# Editing a nanobody against the toxin RelE

The starting design is a 117-residue nanobody for which modelling finds no reliable seat on its target, the addiction module toxin RelE from Coriobacteriaceae. Nothing here rests on measurement: every structure and every effect on binding is predicted.

Target: MAYKLEILESARRDEEDIVRYLARDAGSPAAALKFMDELDARAHSIQLSPFSRPLCLDASLAEAGYRSFAIMSYVVLYLVKEDTVYIARIFHQRQDYAGYVYVDESN

Starting design: QLQLVESGGGLVQAGGSLRLSCTASGSTFEMGWFRQGPGKEREFVASIRWAGIVTYYVDSVKGRFTISRDNAKNTLYLQMNSLKSEDTAVYYCAAVDLGGYFKYSHWGKGTRVTVSS

The two are predicted to dock like this:
């Protein structure tokens, strides 16, 4: 059976901010739609094979069990706990995001 | 303002099928179906994200109901098979708009489904 998929509130806020930026501030509704399509497709792929991505290169994130994948210029951080994949945060690839990661592991 | 209009409800025998539709007046992020049975609180039934790939279902409908969407038509669907009397309810279409923070902020008026034995 596939793992459960949960997009945490923190990641949903990150996603919403990115979509708003792409569609409104960058003036590219097409880029916003592409981002949403790729996020959903990749989240589904991760749900089927949660360990297909390596642990993050950052030592602190790796010790906490974080893995990542890229969508356009963004990095999606996720964690696997028990039978659930938690999409935790989405950062721009140029951010120094290791110091800003916080995830409520209780769901 | 985003408007959601449901259709497809009706009377059906147990074991039968219905397909519900919901047309949105504009683009939406996540959409879902909720239902309220007689004397019960409104409950989550199913939801689907924008791309139509990631879906969620309440356990009682898994394997019987299928949620889908057609973004070209701004339309959400719920295929309901193997209907049971406990599926009798008013079914509501709901949507999360941009800025909703996982909160369903837009609701249709509902369509009634009655399952007879």
């Amino acid at each position: 059976m596939a793992y459960k998929l949960e997009i945490l509130e923190s990641a949903r806020r990150d996603e919403e901010d990115i979509v708003r930026y792409l569609a409104r501030d960058a003036g590219s509704p097409a880029a916003a739609l592409k981002f949403m399509d790729e996020l959903d497709a990749r989240a589904h792929s991760i749900q089927l094979s949660p360990f297909s991505r390596p642990l993050c290169l950052d030592a602190s994130l790796a010790e906490a069990g974080y893995r990542s994948f890229a969508i356009m210029s963004y990095v999606v951080l996720y964690l696997v706990k028990e039978d659930t994949v938690y999409i935790a945060r989405i950062f721009h690839q140029r951010q120094d995001y290791a110091g800003y990661v916080y995830v409520d592991e209780s769901n | 303002q985003l408007q959601l209009v449901e259709s497809g409800g009706g009377l059906v025998q147990a074991g039968g099928s219905l397909r519900l539709s919901c047309t949105a007046s504009g683009s939406t992020f996540e959409m879902g179906w909720f239902r309220q049975g007689p004397g019960k609180e409104r409950e989550f039934v199913a939801s689907i994200r924008w791309a139509g790939i990631v879906t969620y279902y309440v356990d009682s409908v898994k394997g019987r109901f299928t949620i889908s969407r057609d973004n070209a038509k701004n339309t959400l669907y719920l295929q309901m098979n193997s209907l049971k009397s406990e599926d009798t309810a008013v079914y509501y279409c709901a949507a999360v708009d941009l800025g909703g923070y996982f909160k369903y902020s837009h609701w249709g008026k509902g369509t009634r489904v009655t399952v007879s034995s």

Residues are numbered sequentially along each chain, without an antibody numbering scheme. Each variant is made from, and compared with, the incumbent, meaning the best design so far.

1. Is F102G, in the binder's CDR3 loop, worth making? Prediction: probably, yes; a large gain in binding is expected. The nanobody now settles into a definite position, with G102 just grazing the target's R12 and E16. Glycine offers almost no contact of its own, so the likely benefit is the removal of a ring that obstructs docking, or a freer loop. This variant becomes the incumbent.

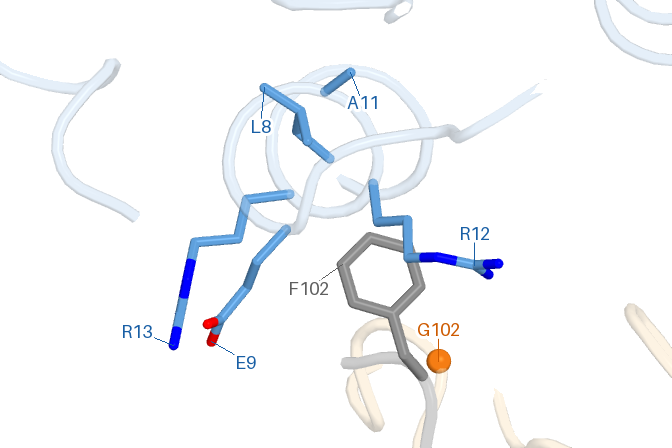
F102G beside target L8, E9, A11, R12 and R13, with the old side chain gray, the new residue orange and the target's residues blue. Each close-up shows one of several predicted models, with close polar atoms joined by dashes; the description keeps to bonds found in a majority of the models.

2. Do F29S in CDR1 and L98S in CDR3 together hurt or help binding? Prediction: they hurt badly. In the incumbent, F29 rests against target E16, V19 and M36, and L98 against E16 and R20. With the serines, no dependable complex forms. Small polar side chains probably cannot cover this helical surface, though the pair does not reveal which loss matters more.

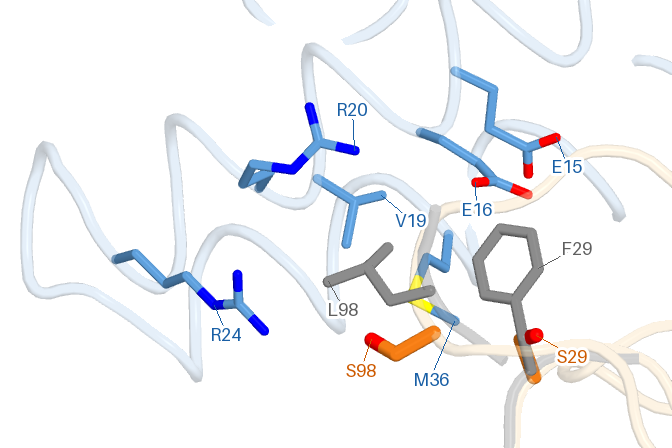
F29S and L98S, laid onto the earlier design's pose, near target E15, E16, V19, R20, R24 and M36.

3. Would Y56W, at the far edge of CDR2, tighten or loosen the grip? Prediction: tighten it. Tryptophan keeps tyrosine's hydrogen bond to the backbone of target L5 and adds packing against L5 and I7. The larger ring seems to suit these nonpolar strand residues while still supplying a hydrogen bond donor. W56 is carried forward.

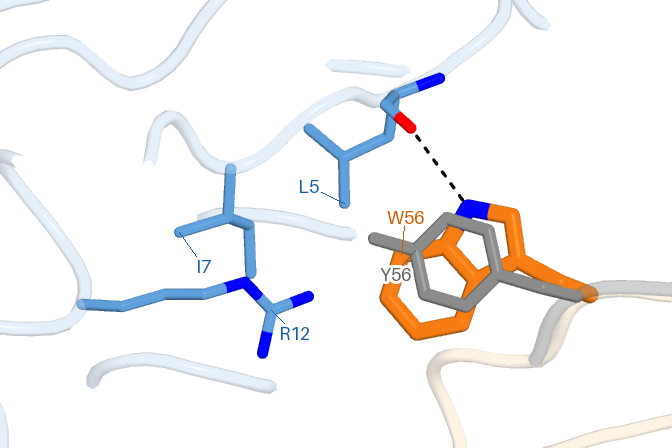
Y56W beside target L5, I7 and R12.

4. The variant with R49Y in CDR2 and the incumbent bind about equally: true or false? Prediction: false; the variant binds far worse. R49 forms salt bridges with target E15 and D40 and lies against I7 and D40, although the target's positive R12 is close. Tyrosine leaves the binder without a clear placement, suggesting that pairing with the acids outweighs any repulsion from R12.

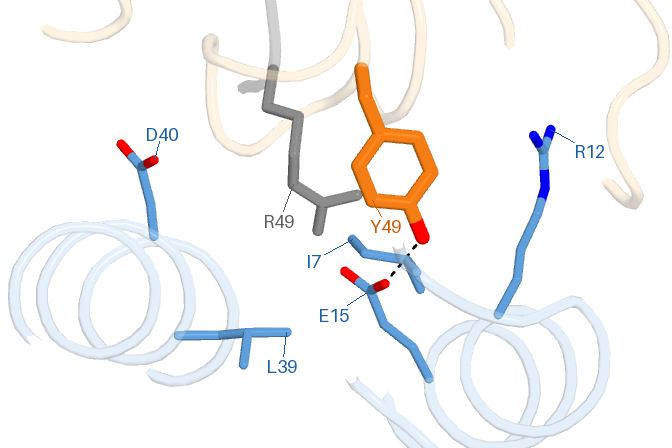
R49Y among target I7, R12, E15, L39 and D40.

5. With I53N in CDR2, is binding tightened or loosened? Prediction: greatly loosened, by the look of it. I53 sits against D40 and A41 on a target helix, and with asparagine the docking becomes uncertain. The two side chains are similar in size, so the trouble is plausibly a polar amide where a hydrocarbon surface fits.

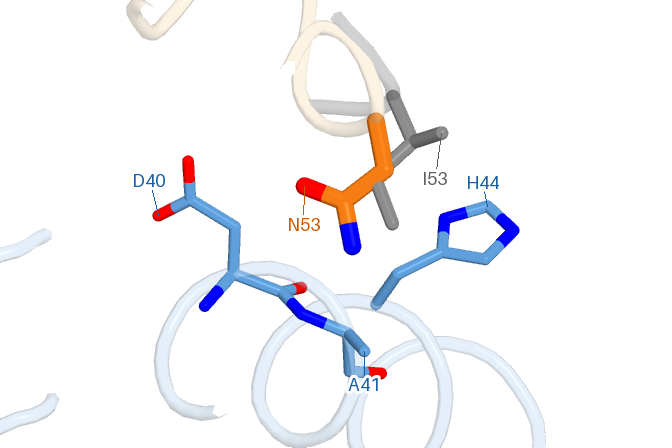
I53N, laid onto the earlier design's pose, near target D40, A41 and H44.

6. What about E30K in CDR1: is it worth it? Prediction: probably not; binding is expected to fall sharply. E30 makes a salt bridge with target R12, and the lysine variant finds no settled position. Reversing the charge presumably turns an attraction into a repulsion.

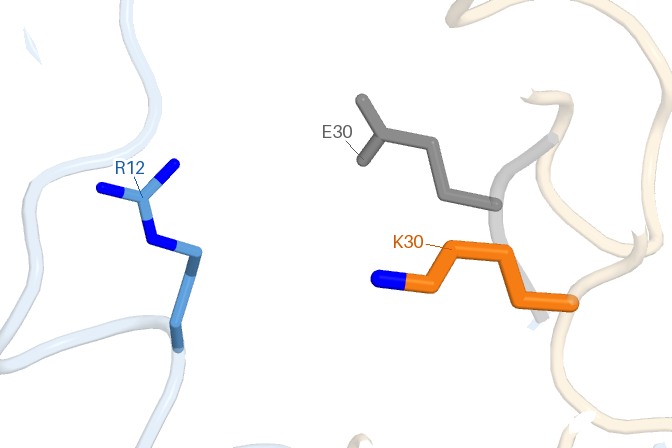
E30K beside target R12.

7. Does combining A51S in CDR2 with L98S hurt or help? Prediction: it hurts a great deal. A51 nestles against target D40 and hydrogen bonds to it through its own backbone, while L98 leans on E16 and R20. The variant cannot be placed reliably. L98S also appears in variant 2, which casts suspicion on it, but neither pair isolates it.

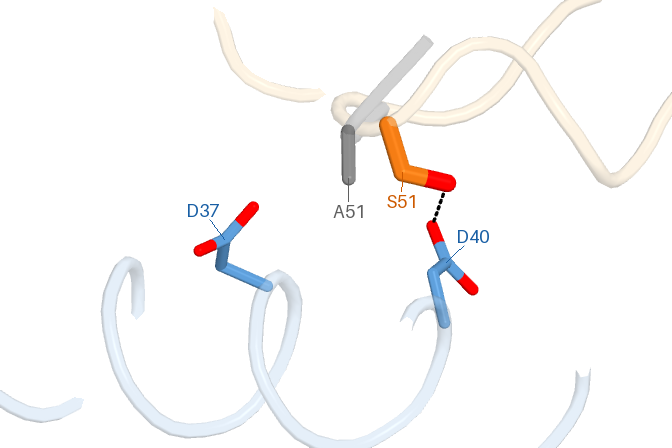
A51S beside target D37 and D40.

8. Would G99R and Y101E, both in CDR3, tighten or loosen the hold? Prediction: loosen it. The backbone hydrogen bond from G99 to target E16 goes, and R99 only brushes R20. Y101's packing against R13 and E16 dwindles to a faint touch between E101 and E16. The binder's G102 gains a backbone hydrogen bond to E16, apparently too little compensation, and either edit could be responsible for the decline.

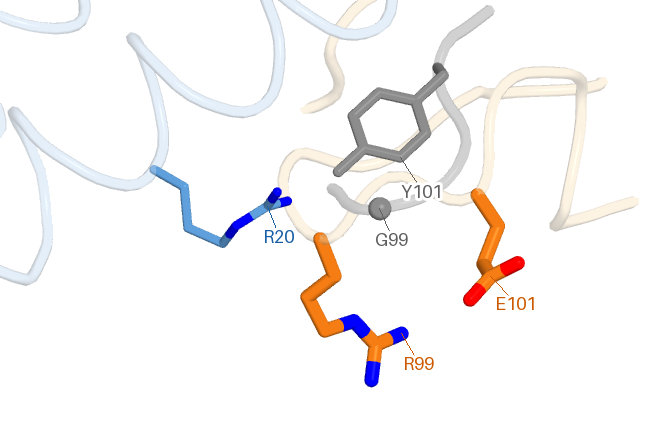
Y101E and G99R near target R20, with the old binder laid onto the new pose.

9. True or false: the R49K variant binds about as well as the incumbent? Prediction: false; it binds worse. Lysine keeps the salt bridges to target E15 and D40 but loses the packing on I7. Elsewhere, binder A51 and W56 lose their hydrogen bonds to D40 and L5, and V54 leaves L5, while binder S27, F29 and L98 gain contact with L33, R12 and V19, respectively. Positive charge seems sufficient to preserve docking, but arginine's longer, flat-ended side chain may seat CDR2 better.

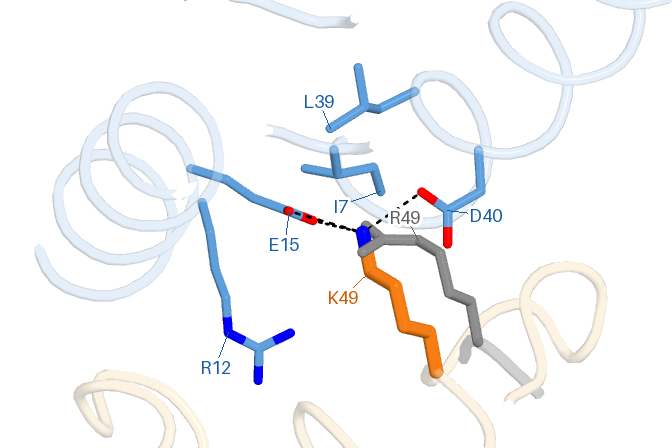
R49K among target I7, R12, E15, L39 and D40.

10. With A51V and L98T, does binding tighten or loosen? Prediction: it appears to loosen severely. The incumbent holds A51 against target D40 and L98 against E16 and R20; the variant has no trustworthy bound arrangement. Valine may crowd a snug site, or threonine may be too short and polar to replace leucine, and the two effects cannot be separated here.

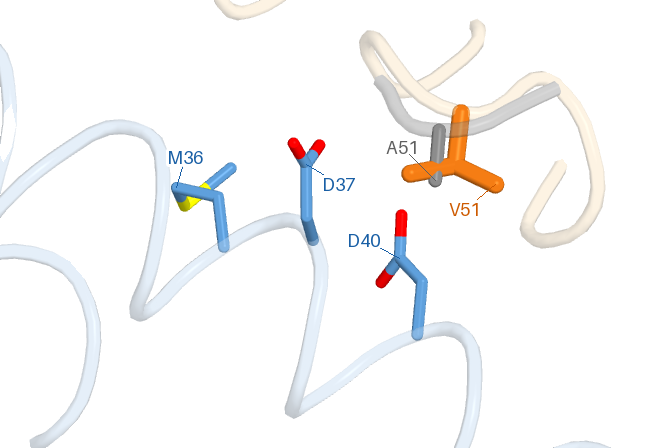
A51V beside target M36, D37 and D40.

11. Is the pair E30D and G102A worth making? Prediction: probably not; a steep drop in binding is expected. Before the edits, E30 pairs with target R12, which G102 only skims; afterwards the binder's position is unresolved. Aspartate keeps the charge but may lack the reach, while alanine adds a methyl group where space may be tight. Either or both could matter.

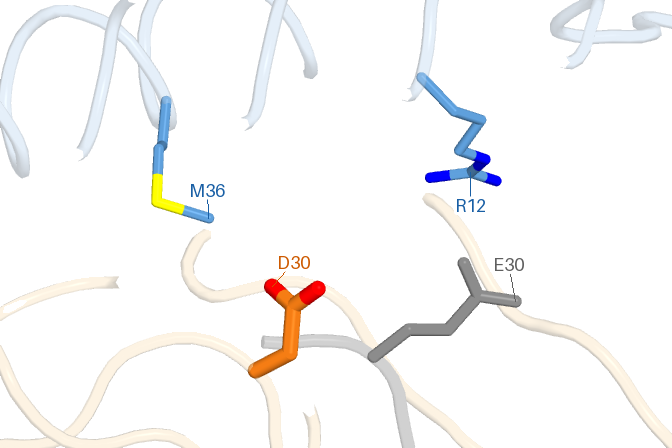
E30D near target R12 and M36.

12. Does L98K on its own hurt or help? Prediction: it hurts heavily. Leucine lies against target E16 and R20, and lysine yields no convincing complex. Although those target residues are charged, their side chains have hydrocarbon stems, which leucine probably exploits. Lysine could in principle pair with E16, but it also brings positive charge toward R20.

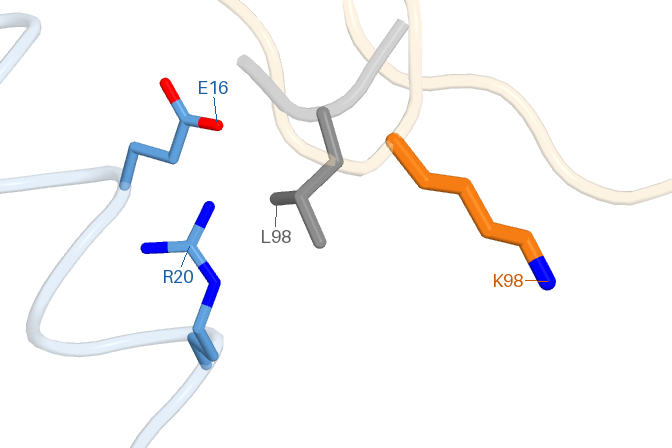
L98K, laid onto the earlier design's pose, near target E16 and R20.

13. Would A51S with W56Y tighten or loosen the grip? Prediction: loosen it. Y56 retains the hydrogen bond to the target's L5 backbone but gives up packing on L5 and I7, mirroring variant 3. S51 still touches and hydrogen bonds to target D40, yet binder W50 loses its hydrogen bond to D37, and I53 its contact with D40. The return to tyrosine could explain the decline, leaving serine's share unclear. Docking survives A51S here, which points further toward L98S in variant 7.

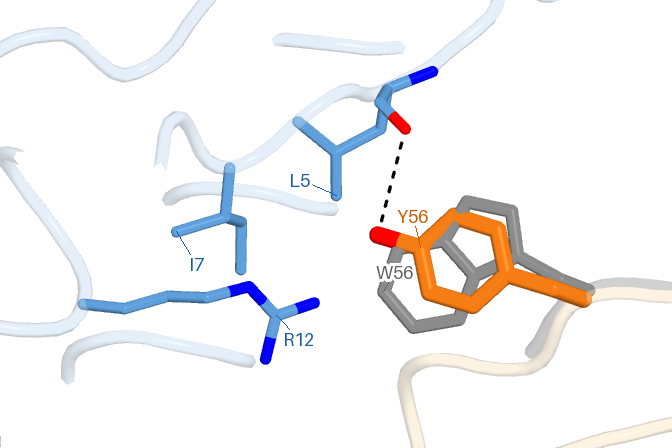
W56Y beside target L5, I7 and R12.

14. The I53G variant and the incumbent bind about equally: true or false? Prediction: false; the variant binds much worse. Glycine removes the side chain that covers target D40 and A41, and no firm placement remains. Lost packing is the simplest reading, perhaps compounded by a floppier loop.

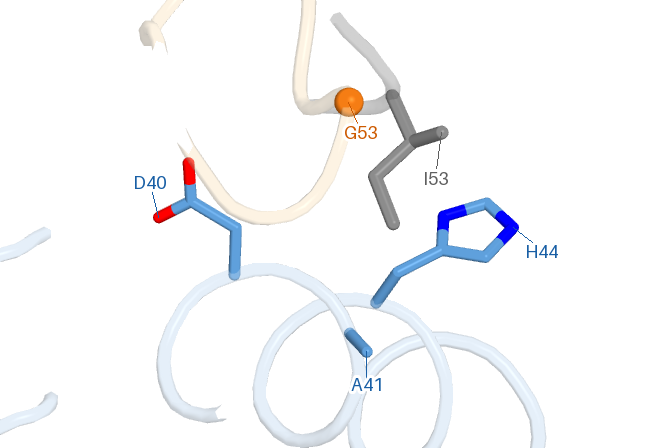
I53G, laid onto the earlier design's pose, near target D40, A41 and H44.

15. With I53Y, is binding tightened or loosened? Prediction: loosened, it seems. Tyrosine still lies against target D40 and A41, and adds both packing and a backbone hydrogen bond with H44. These contacts do not explain the decline. Docking does persist, unlike with asparagine or glycine, which fits a need for nonpolar bulk here.

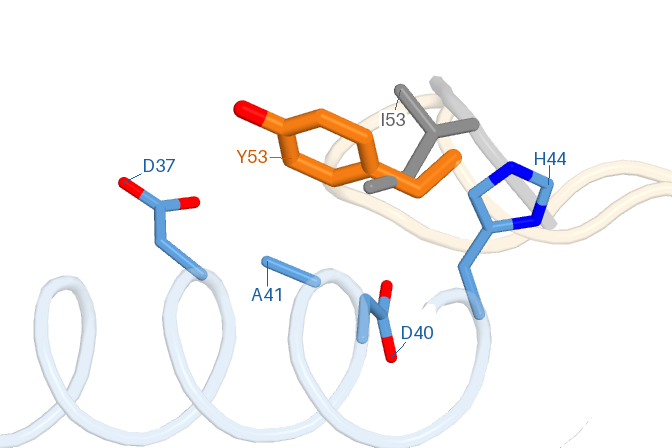
I53Y beside target D37, D40, A41 and H44.

16. What about S27L in CDR1 together with Y101Q: worth it? Prediction: probably, yes; binding is expected to improve greatly. S27 has no lasting contact with the target, whereas L27 reaches the nonpolar M36. Q101 trades tyrosine's packing on R13 and E16 for a backbone hydrogen bond to E16, and binder V54 gains contact with H44. Covering methionine and anchoring CDR3 are both plausible benefits, so neither edit takes sole credit. Both are carried forward.

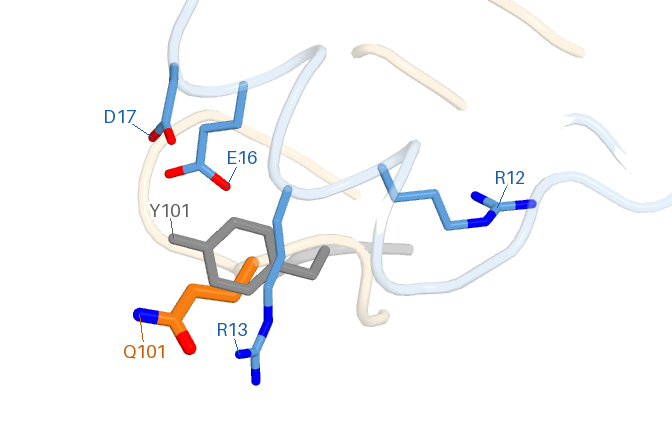
Y101Q beside target R12, R13, E16 and D17.

17. Does R49H hurt or help binding? Prediction: it hurts, and by a lot. With arginine's salt bridges to target E15 and D40 and its packing on I7 taken away, the binder has no assured position. Histidine is shorter and mostly uncharged at neutral pH, so, like tyrosine, it probably cannot satisfy the acids.

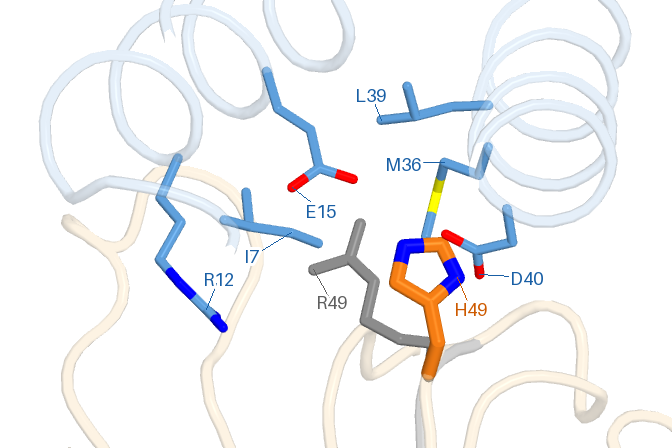
R49H, laid onto the earlier design's pose, among target I7, R12, E15, M36, L39 and D40.

18. Would G99L tighten or loosen the hold? Prediction: loosen it markedly. Leucine gains packing on target R20 but forfeits glycine's backbone hydrogen bond to E16. Although binder G102 picks up such a bond, L27 comes off target M36, F29 off E16, and L98 off R20. The added side chain appears to displace its neighbour and disturb the fit as far away as CDR1.

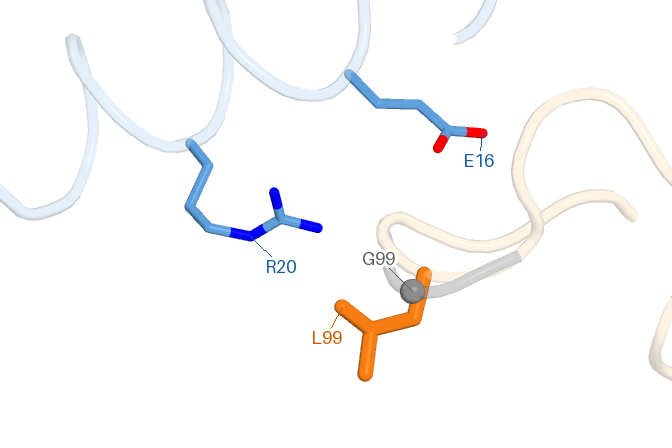
G99L beside target E16 and R20.

The best design overall is variant 16, which carries S27L, Y56W, Y101Q and F102G. It is predicted to bind far better than the start, with a confidently modelled interface.

Final design: QLQLVESGGGLVQAGGSLRLSCTASGLTFEMGWFRQGPGKEREFVASIRWAGIVTWYVDSVKGRFTISRDNAKNTLYLQMNSLKSEDTAVYYCAAVDLGGQGKYSHWGKGTRVTVSS

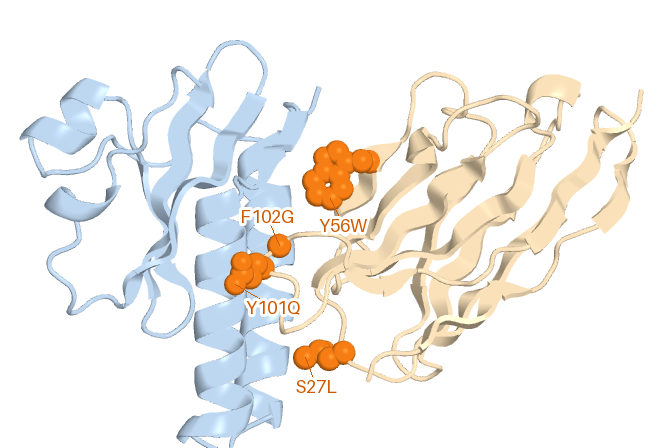
The whole final complex, with the target pale blue, the binder pale orange and the side chains that differ from the start as orange spheres.

What, then, does this target want from a binder? The predictions favor well-placed charges: arginine at binder position 49 for target E15 and D40, and glutamate at 30 for target R12. Around them they favor nonpolar cover, with L27 and F29 on target M36, F29 also on V19, L98 on R20, and I53 on D40, A41 and H44. Binder V54 and W56 cover the strand residue L5, with tryptophan preferred to tyrosine at 56. Binder W50 lies across target L33, M36 and D37 and hydrogen bonds to D37 and D40, though neither it nor V54 is tested by an edit.

Backbone hydrogen bonds complete the modelled interface, from binder A51 to target D40 and from G99 and Q101 to E16. The predictions favor keeping alanine at 51 and glycine at 99 and 102, although the evidence at 51 comes only from paired edits. They argue against bulk at 99 or 102, losing the charge at 49, reversing it at 30, and putting polar side chains at 53 or 98.